Scientist: The target is a bacterial glycosyltransferase, and the site lies on its helices.

Its sequence is: MIDGAVVAIVPALDEEDCIAEVVRGIAPHVDHVVVVDNGSRDATARVAREAGADVVAEPGRGYGRACLAGLARARAMGASVVLFLDGDGSDDPADAPGLVAPVRSGEVDIALGVRATIEPGSMTPVQRFGNWLAPALMRVTLGARYSDMPPFKACALTALDRLELSDTGHGFTIEMMVKAHARRLRVVERPVRCRARRGGASKVSGTVWGASRAATKIISTIGRHAVRARVARALDRNES

The starting two-helix minibinder is: MSRRLIRLFVFIFYHLFRIQSRIVKEAKKKGDDSDDEEADEMMDELDDFYDDFRDFLDDIRELRKLLQ

A model of the two together, with the target as the first chain:
């Protein structure tokens, strides 16, 4: 059993319309809510603070940079379990106990909220393709068997420390999952509900452009981390 | 990661870049004399993709040097 606080980490960029609902919805399930304002130009930080969040400013753009800043704050607050979720309202806070409980009990190191789609059409075809592609590439390159690459996940903070996460961009979750597999962390998958994004899907995400963009980010991130792992291994062999 | 898998990644990167470039070119064509914020955003994202692709190629070159 892991003693210590459960801290939610919510990276946010220009989410003034959604962030209050996210903070209020997750607050009953955690001890603290940390919103990381990733350089918003709107009222995101103020609205999050008014909703009760501890707001951290991370003006350097990047999803991973925001997550790393949130982790630093969570550690300072005495966190033993962190819960990542998006600031756009797509994660259902009612699913948080199912993610937090197995991590807090010490049964596993990471609980991934794999998205069991509630309604047909809650994901665009592009999103479905991306959700299939990332696990497929991890399987082919690393032998890892994941069902999804979800934003909603609970992690033991000490386990994350062992991963030495450093990706400051959209590769943050990929780095976490790749390293968790490589270091044989205990990972469980729990079904979660994916709600429609506030404001719906953009026209770009439902087009050839959107599909191309999603594929590009997934392939480049997994490819780079897989090659970098091989480079690191080769350097160790040559230096020893 | 095998040499064949690396070649597949490079092939996929190349064709994704061509598709995105064509889409941006057509978006600019429709807004010939306008400030199309959507097309400008697509151009910025295409630049980011090019940077990612260049970085991937650099990592491959480093790997090849280390394996020789």
């Amino acid at each position: 059993m892991i003693d210590g606080a459960v801290v939610a980490i919510v990276p946010a960029l220009d989410e003034e319309d959604c962030i209050a609902e996210v903070v209020r919805g997750i607050a009953p399930h955690v001890d603290h809510v940390v919103v990381v304002d990733n350089g918003s130009r709107d009222a995101t930080a103020r609205v999050a603070r008014e909703a009760g969040a501890d707001v951290v400013a991370e003006p350097g753009r990047g999803y991973g940079r925001a997550c790393l800043a949130g982790l630093a704050r969570a550690r300072a607050m005495g966190a033993s379990v962190v819960l990542f979720l998006d600031g756009d309202g797509s994660d259902d806070p009612a699913d948080a106990p199912g993610l937090v409980a197995p991590v807090r009990s010490g049964e596993v190191d990471i609980a991934l909220g794999v998205r069991a789609t509630i309604e047909p059409g809650s994901m665009t075809p592009v999103q479905r393709f991306g959700n299939w592609l990332a696990p497929a590439l991890m399987r082919v390159t690393l032998g890892a068997r994941y069902s999804d690459m979800p934003p909603f996940k609970a992690c033991a903070l000490t386990a994350l420390d062992r991963l030495e996460l450093s990706d400051t961009g959209h590769g943050f979750t990929i780095e976490m999952m790749v390293k968790a597999h490589a270091r044989r962390l205990r990972v469980v998958e729990r079904p979660v509900r994916c709600r429609a994004r506030r404001g719906g899907a953009s026209k770009v995400s439902g087009t050839v452009w959107g599909a191309s963009r999603a594929a590009t980010k997934i392939i480049s991130t997994i490819g780079r981390h897989a090659v970098r792992a091989r480079v690191a291994r080769a350097l160790d062999r040559n230096e020893s | 990661m095998s040499r064949r898998l690396i070649r597949l990644f490079v092939f996929i990167f190349y064709h994704l870049f061509r598709i995105q470039s064509r889409i941006v070119k057509e978006a600019k064509k429709k807004g010939d004399d306008s400030d199309d914020e959507e097309a400008d955003e697509m151009m910025d994202e295409l630049d980011d993709f090019y940077d990612d692709f260049r970085d991937f190629l650099d990592d491959i070159r480093e790997l090849r040097k280390l394996l020789q």

Colleague: All structures and binding outcomes here are computed, not measured. The binder has 68 residues, so higher numbers belong to the target. Each step makes swaps in the parent sequence, the best design so far.

Scientist: With F13H and L16H in helix 1, plus M42F and E45D in helix 2, would the binder lose grip?

Colleague: Yes, its predicted grip loosens. Neither this variant nor the starting design is placed reliably on the target, so contacts cannot explain why.

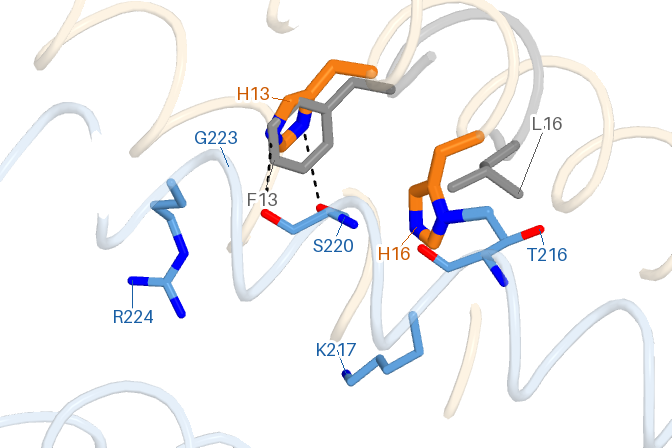
L16H and F13H near target T216, S220 and R224, with the old binder overlaid on the new pose, old side chains gray, new ones orange and target residues blue. These views use one predicted model apiece and draw its polar contacts as dashes; the text follows the consensus of the predictions, so the two can differ.

Scientist: Should we expect L66V, near the end of helix 2, to improve things?

Colleague: Yes, improvement is expected, and V66 enters the parent sequence. The previously uncertain binder now has a defined position, with V66 against target A234 and L235. The shorter side chain may fit that nonpolar patch better.

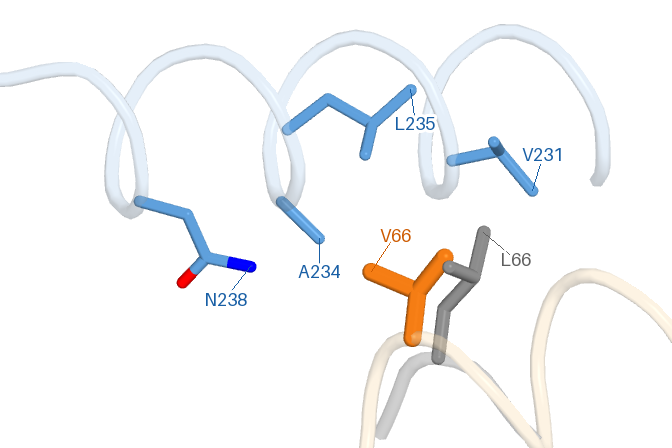
L66V beside target A234, L235 and N238.

Scientist: What would you expect from L5R, F9L, L16Q and F56A together?

Colleague: Expect much weaker binding, with no dependable placement. In the parent sequence, L5 meets target V140, F9 meets T141, I219 and G223, L16 meets T216, and F56 meets G223, R224 and V227. Losing hydrophobic packing probably hurts, though no single swap can be blamed.

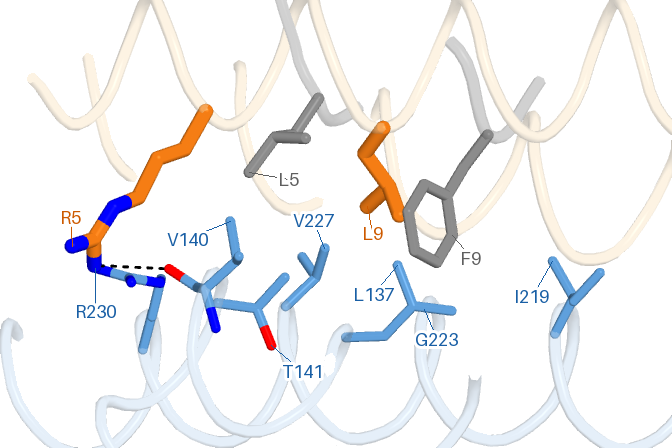
F9L and L5R near target V140, T141 and I219.

Scientist: Would E45W in helix 2 cost grip?

Colleague: Yes, the modelled grip loosens. E45 hydrogen-bonds to target W209 and forms a salt bridge and backbone hydrogen bond with R213. Tryptophan touches both and T216, while binder I12 gains I219, but packing apparently cannot replace those polar bonds.

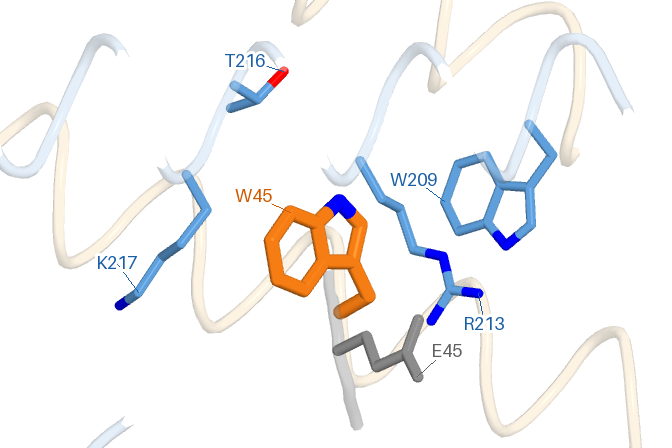
E45W beside target W209, R213 and T216.

Scientist: Should I23L in helix 1 improve the binder?

Colleague: No, expect no meaningful change. Leucine keeps isoleucine's contact with target W209 and adds V208, without evident benefit. I23 stays.

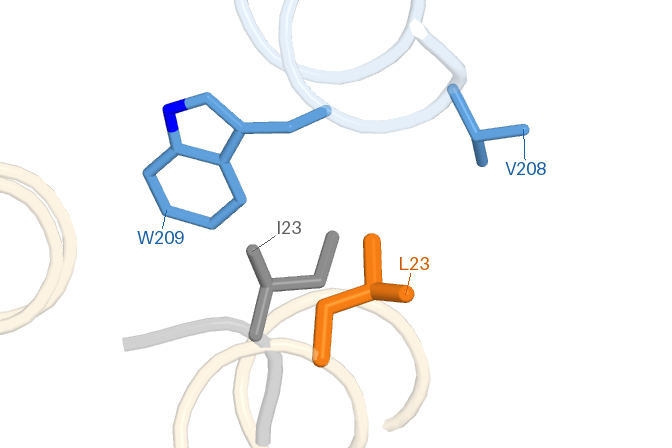
I23L beside target V208 and W209.

Scientist: What would you expect from E62K in helix 2?

Colleague: Expect roughly unchanged binding, so E62 stays. Glutamate rests against target V231, whereas lysine only grazes it, suggesting that neither this contact nor the charge matters much.

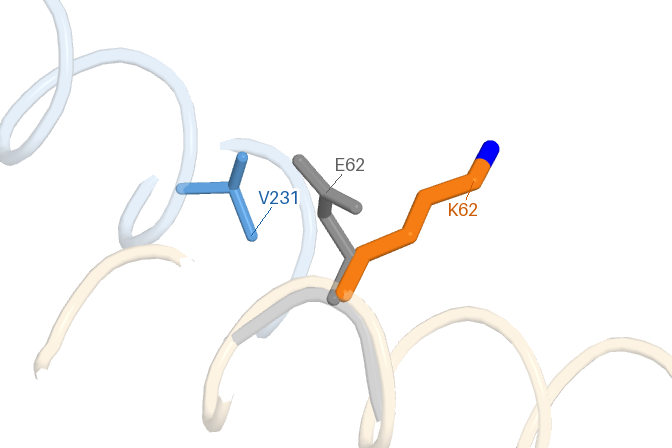
E62K beside target V231.

Scientist: Would the binder lose grip with F13L?

Colleague: No, its predicted grip tightens greatly, and L13 joins the parent sequence. Leucine keeps phenylalanine's contacts with target I219 and S220 and adds T216. Binder M1, F9 and L16 also gain G223, L137 and S212, respectively, although F56 and D59 leave V227 and E45 loses its backbone bond with R213. Perhaps the smaller side chain lets helix 1 settle closer.

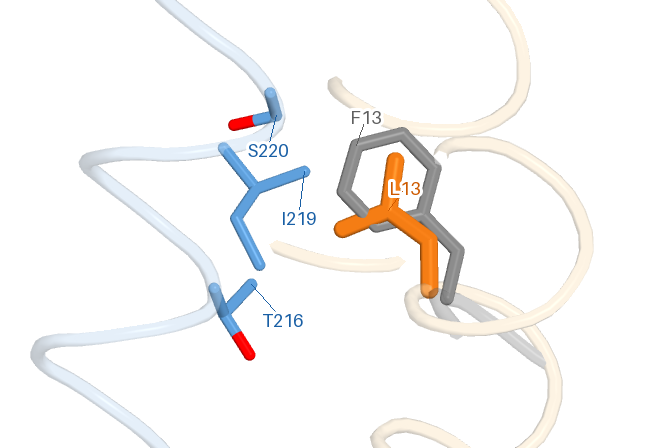
F13L beside target T216, I219 and S220.

Scientist: Should a step combining L5E, F9M, I23M and L67E help?

Colleague: No, expect a decline. Unlike L5, E5 misses target T141 and hardly reaches V140. Position 9 loses L137 and T141, and binder L16 loses S212. These losses seem to outweigh M23 reaching V208 and E67 forming a salt bridge with R230, which also has binder R3's like charge nearby.

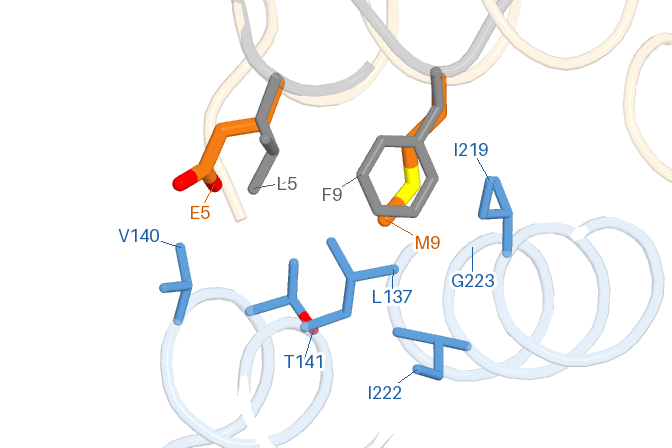
F9M and L5E near target L137, V140 and T141.

Scientist: What would M42V do?

Colleague: Expect weaker binding. Valine still touches target W209, but binder E45 loses its hydrogen bond and packing there, and L16 leaves S212, although D59 gains packing on R228. Methionine's longer reach may support the arrangement around W209.

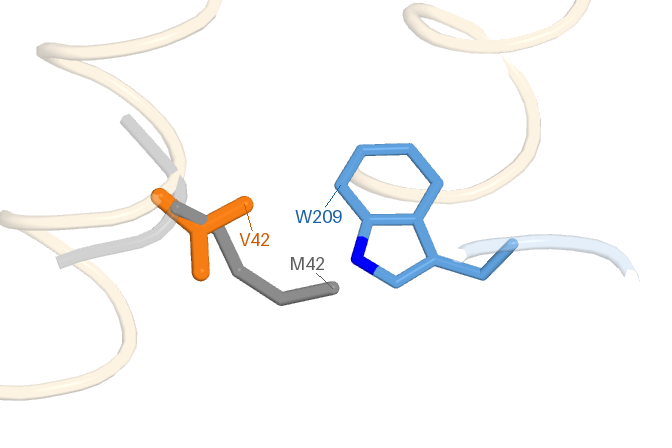
M42V beside target W209.

Scientist: Would D55Y in helix 2 loosen the grip?

Colleague: No, the predicted grip stays about the same, and D55 remains. Tyrosine gives up the salt bridge with target R224 but still lies against it, which may compensate.

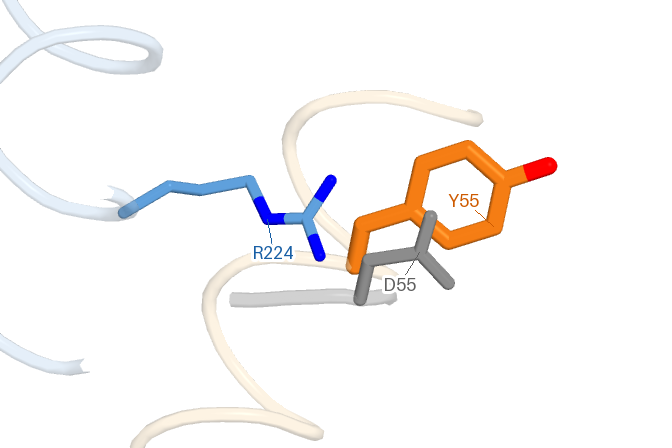
D55Y beside target R224.

Scientist: Should we expect improvement from L5I, early in helix 1?

Colleague: No, expect little change, so L5 stays. Isoleucine loses target T141 but keeps V140, and that hydrophobic contact may suffice.

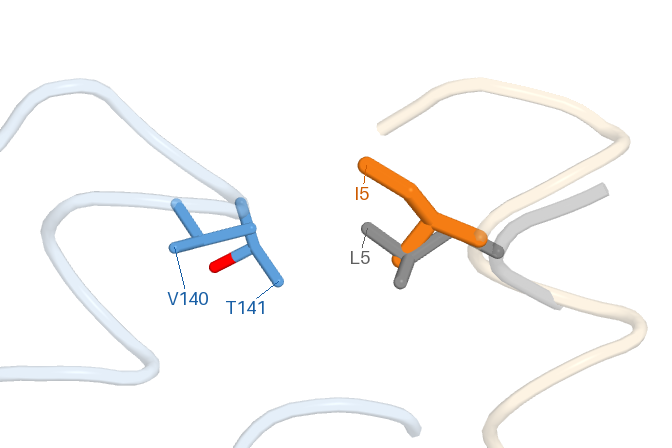
L5I beside target V140 and T141.

Scientist: What would you expect from I19R, Q20E, D55Y and D59A?

Colleague: Expect far weaker binding, with no reliable pose. In the parent sequence, I19 skims target V208, Q20 hydrogen-bonds to S212, R213 and T216, D55 pairs with R224, and D59 with R224 and R228. D55Y alone is tolerated, but removing both acids, or putting arginine beside nonpolar V208, may be costly.

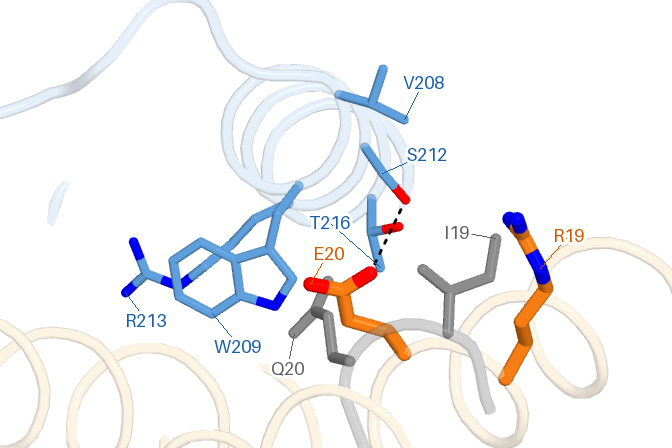
Q20E and I19R near target V208, S212 and R213.

Scientist: Would a step with L16I, M42R, E45M and D59R cost grip?

Colleague: Yes, the predicted grip loosens sharply, and placement becomes uncertain. Beforehand, L16 contacts target S212 and A215, M42 contacts W209, and E45 and D59 pair with arginines. Removing two acids and adding two arginines plausibly repels this positive surface.

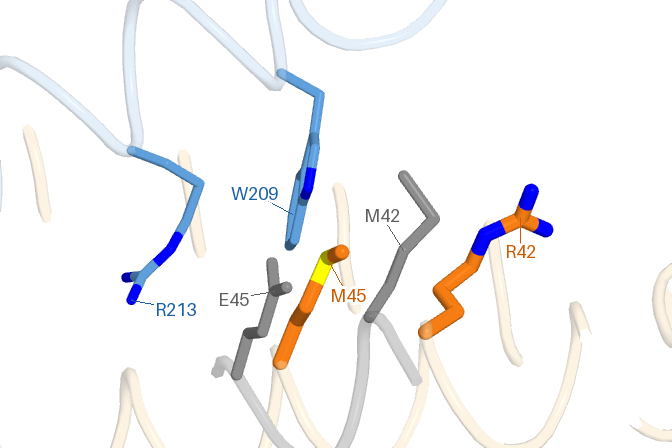
E45M and M42R near target W209 and R213, with the variant overlaid on the parent sequence's pose.

Scientist: Should Q20M in helix 1 bring an improvement?

Colleague: No, expect no real change, and Q20 stays. Methionine loses glutamine's hydrogen bonds but lies against target W209, S212 and R213, so packing can apparently substitute here.

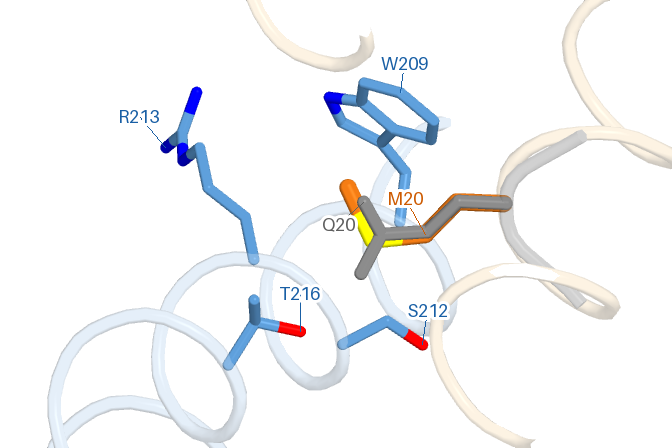
Q20M beside target W209, S212, R213 and T216.

Scientist: What about F9I, I23K, E38V and E62R together?

Colleague: Expect much weaker binding. F9 spans target L137, T141, I219 and G223, whereas isoleucine merely brushes T141 and I219. Binder M1, I6 and L16 also lose contacts. K23 keeps W209 and adds V208, R62 keeps V231, and position 38 has no lasting contact either way. The missing ring is the likeliest cause, though it is not isolated.

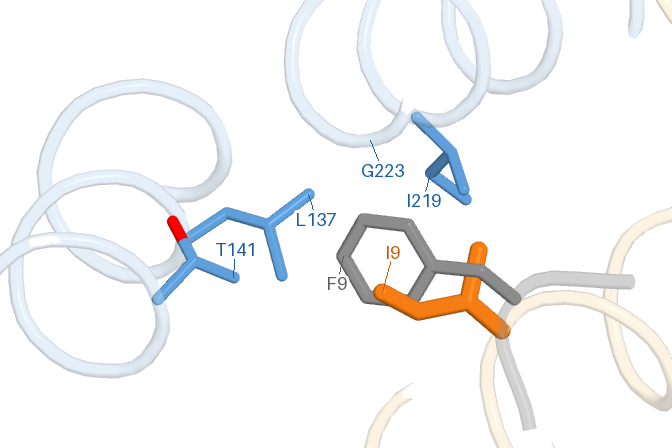
F9I among target L137, T141, I219 and G223.

Scientist: Would the binder lose grip with Q20E, D32K, F49D and L67E?

Colleague: No, its modelled grip tightens, and all four swaps carry forward. In helix 2, D49 keeps phenylalanine's contact with target T216 and adds a salt bridge to R213. E67 pairs with R230, which leucine only grazes. E20 retains side-chain hydrogen bonds to S212 and T216 but loses R213, while position 32 stays off the interface. Binder E45 regains its backbone bond with R213, although R3 sits near the like-charged R230. Better charge matching probably helps, but no swap earns sole credit.

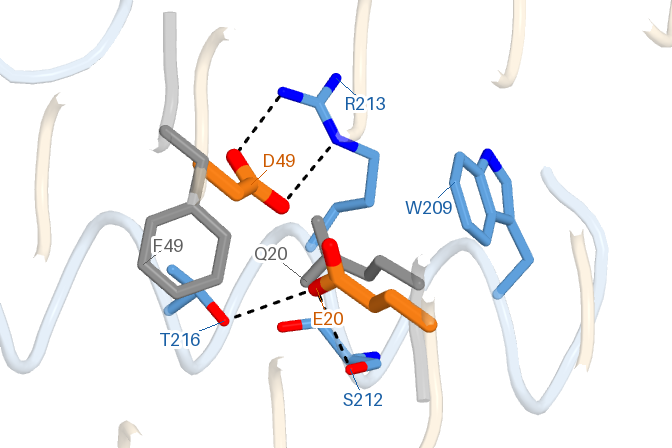
Q20E and F49D near target S212, R213 and T216.

Scientist: Which design is best overall?

Colleague: The one carrying F13L, Q20E, D32K, F49D, L66V and L67E, with a confidently modelled interface and far better predicted binding than the start.

Its sequence is: MSRRLIRLFVFILYHLFRIESRIVKEAKKKGKDSDDEEADEMMDELDDDYDDFRDFLDDIRELRKVEQ

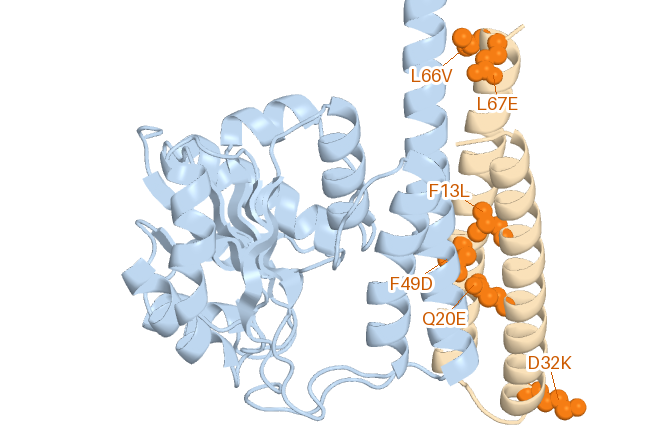
The final complex, with the target pale blue, the binder pale orange and side chains that differ from the start as orange spheres.

Scientist: So what does this target want from a binder?

Colleague: The predictions favor hydrophobic packing bordered by acids. On helix 1, that means phenylalanine at 9 between target L137, T141 and I219, leucine at 13 against T216, I219 and S220, and probably nonpolar residues at 5 and 16. On helix 2, they favor methionine at 42 beside W209 and compact valine at 66 against A234 and L235, with F56 covering G223 and V227.

Binder acids meet the target's positive charges: E45 and D49 with R213, D52 with K217, D55 and D59 around R224 and R228, and E67 with R230. Positions 5, 20, 23, 55 and 62 each tolerate a single swap. The predictions argue against tryptophan at 45 and valine at 42 and, from combined swaps only, against removing the ring at 9, charging position 5, or stripping several acids from the face that meets the arginines.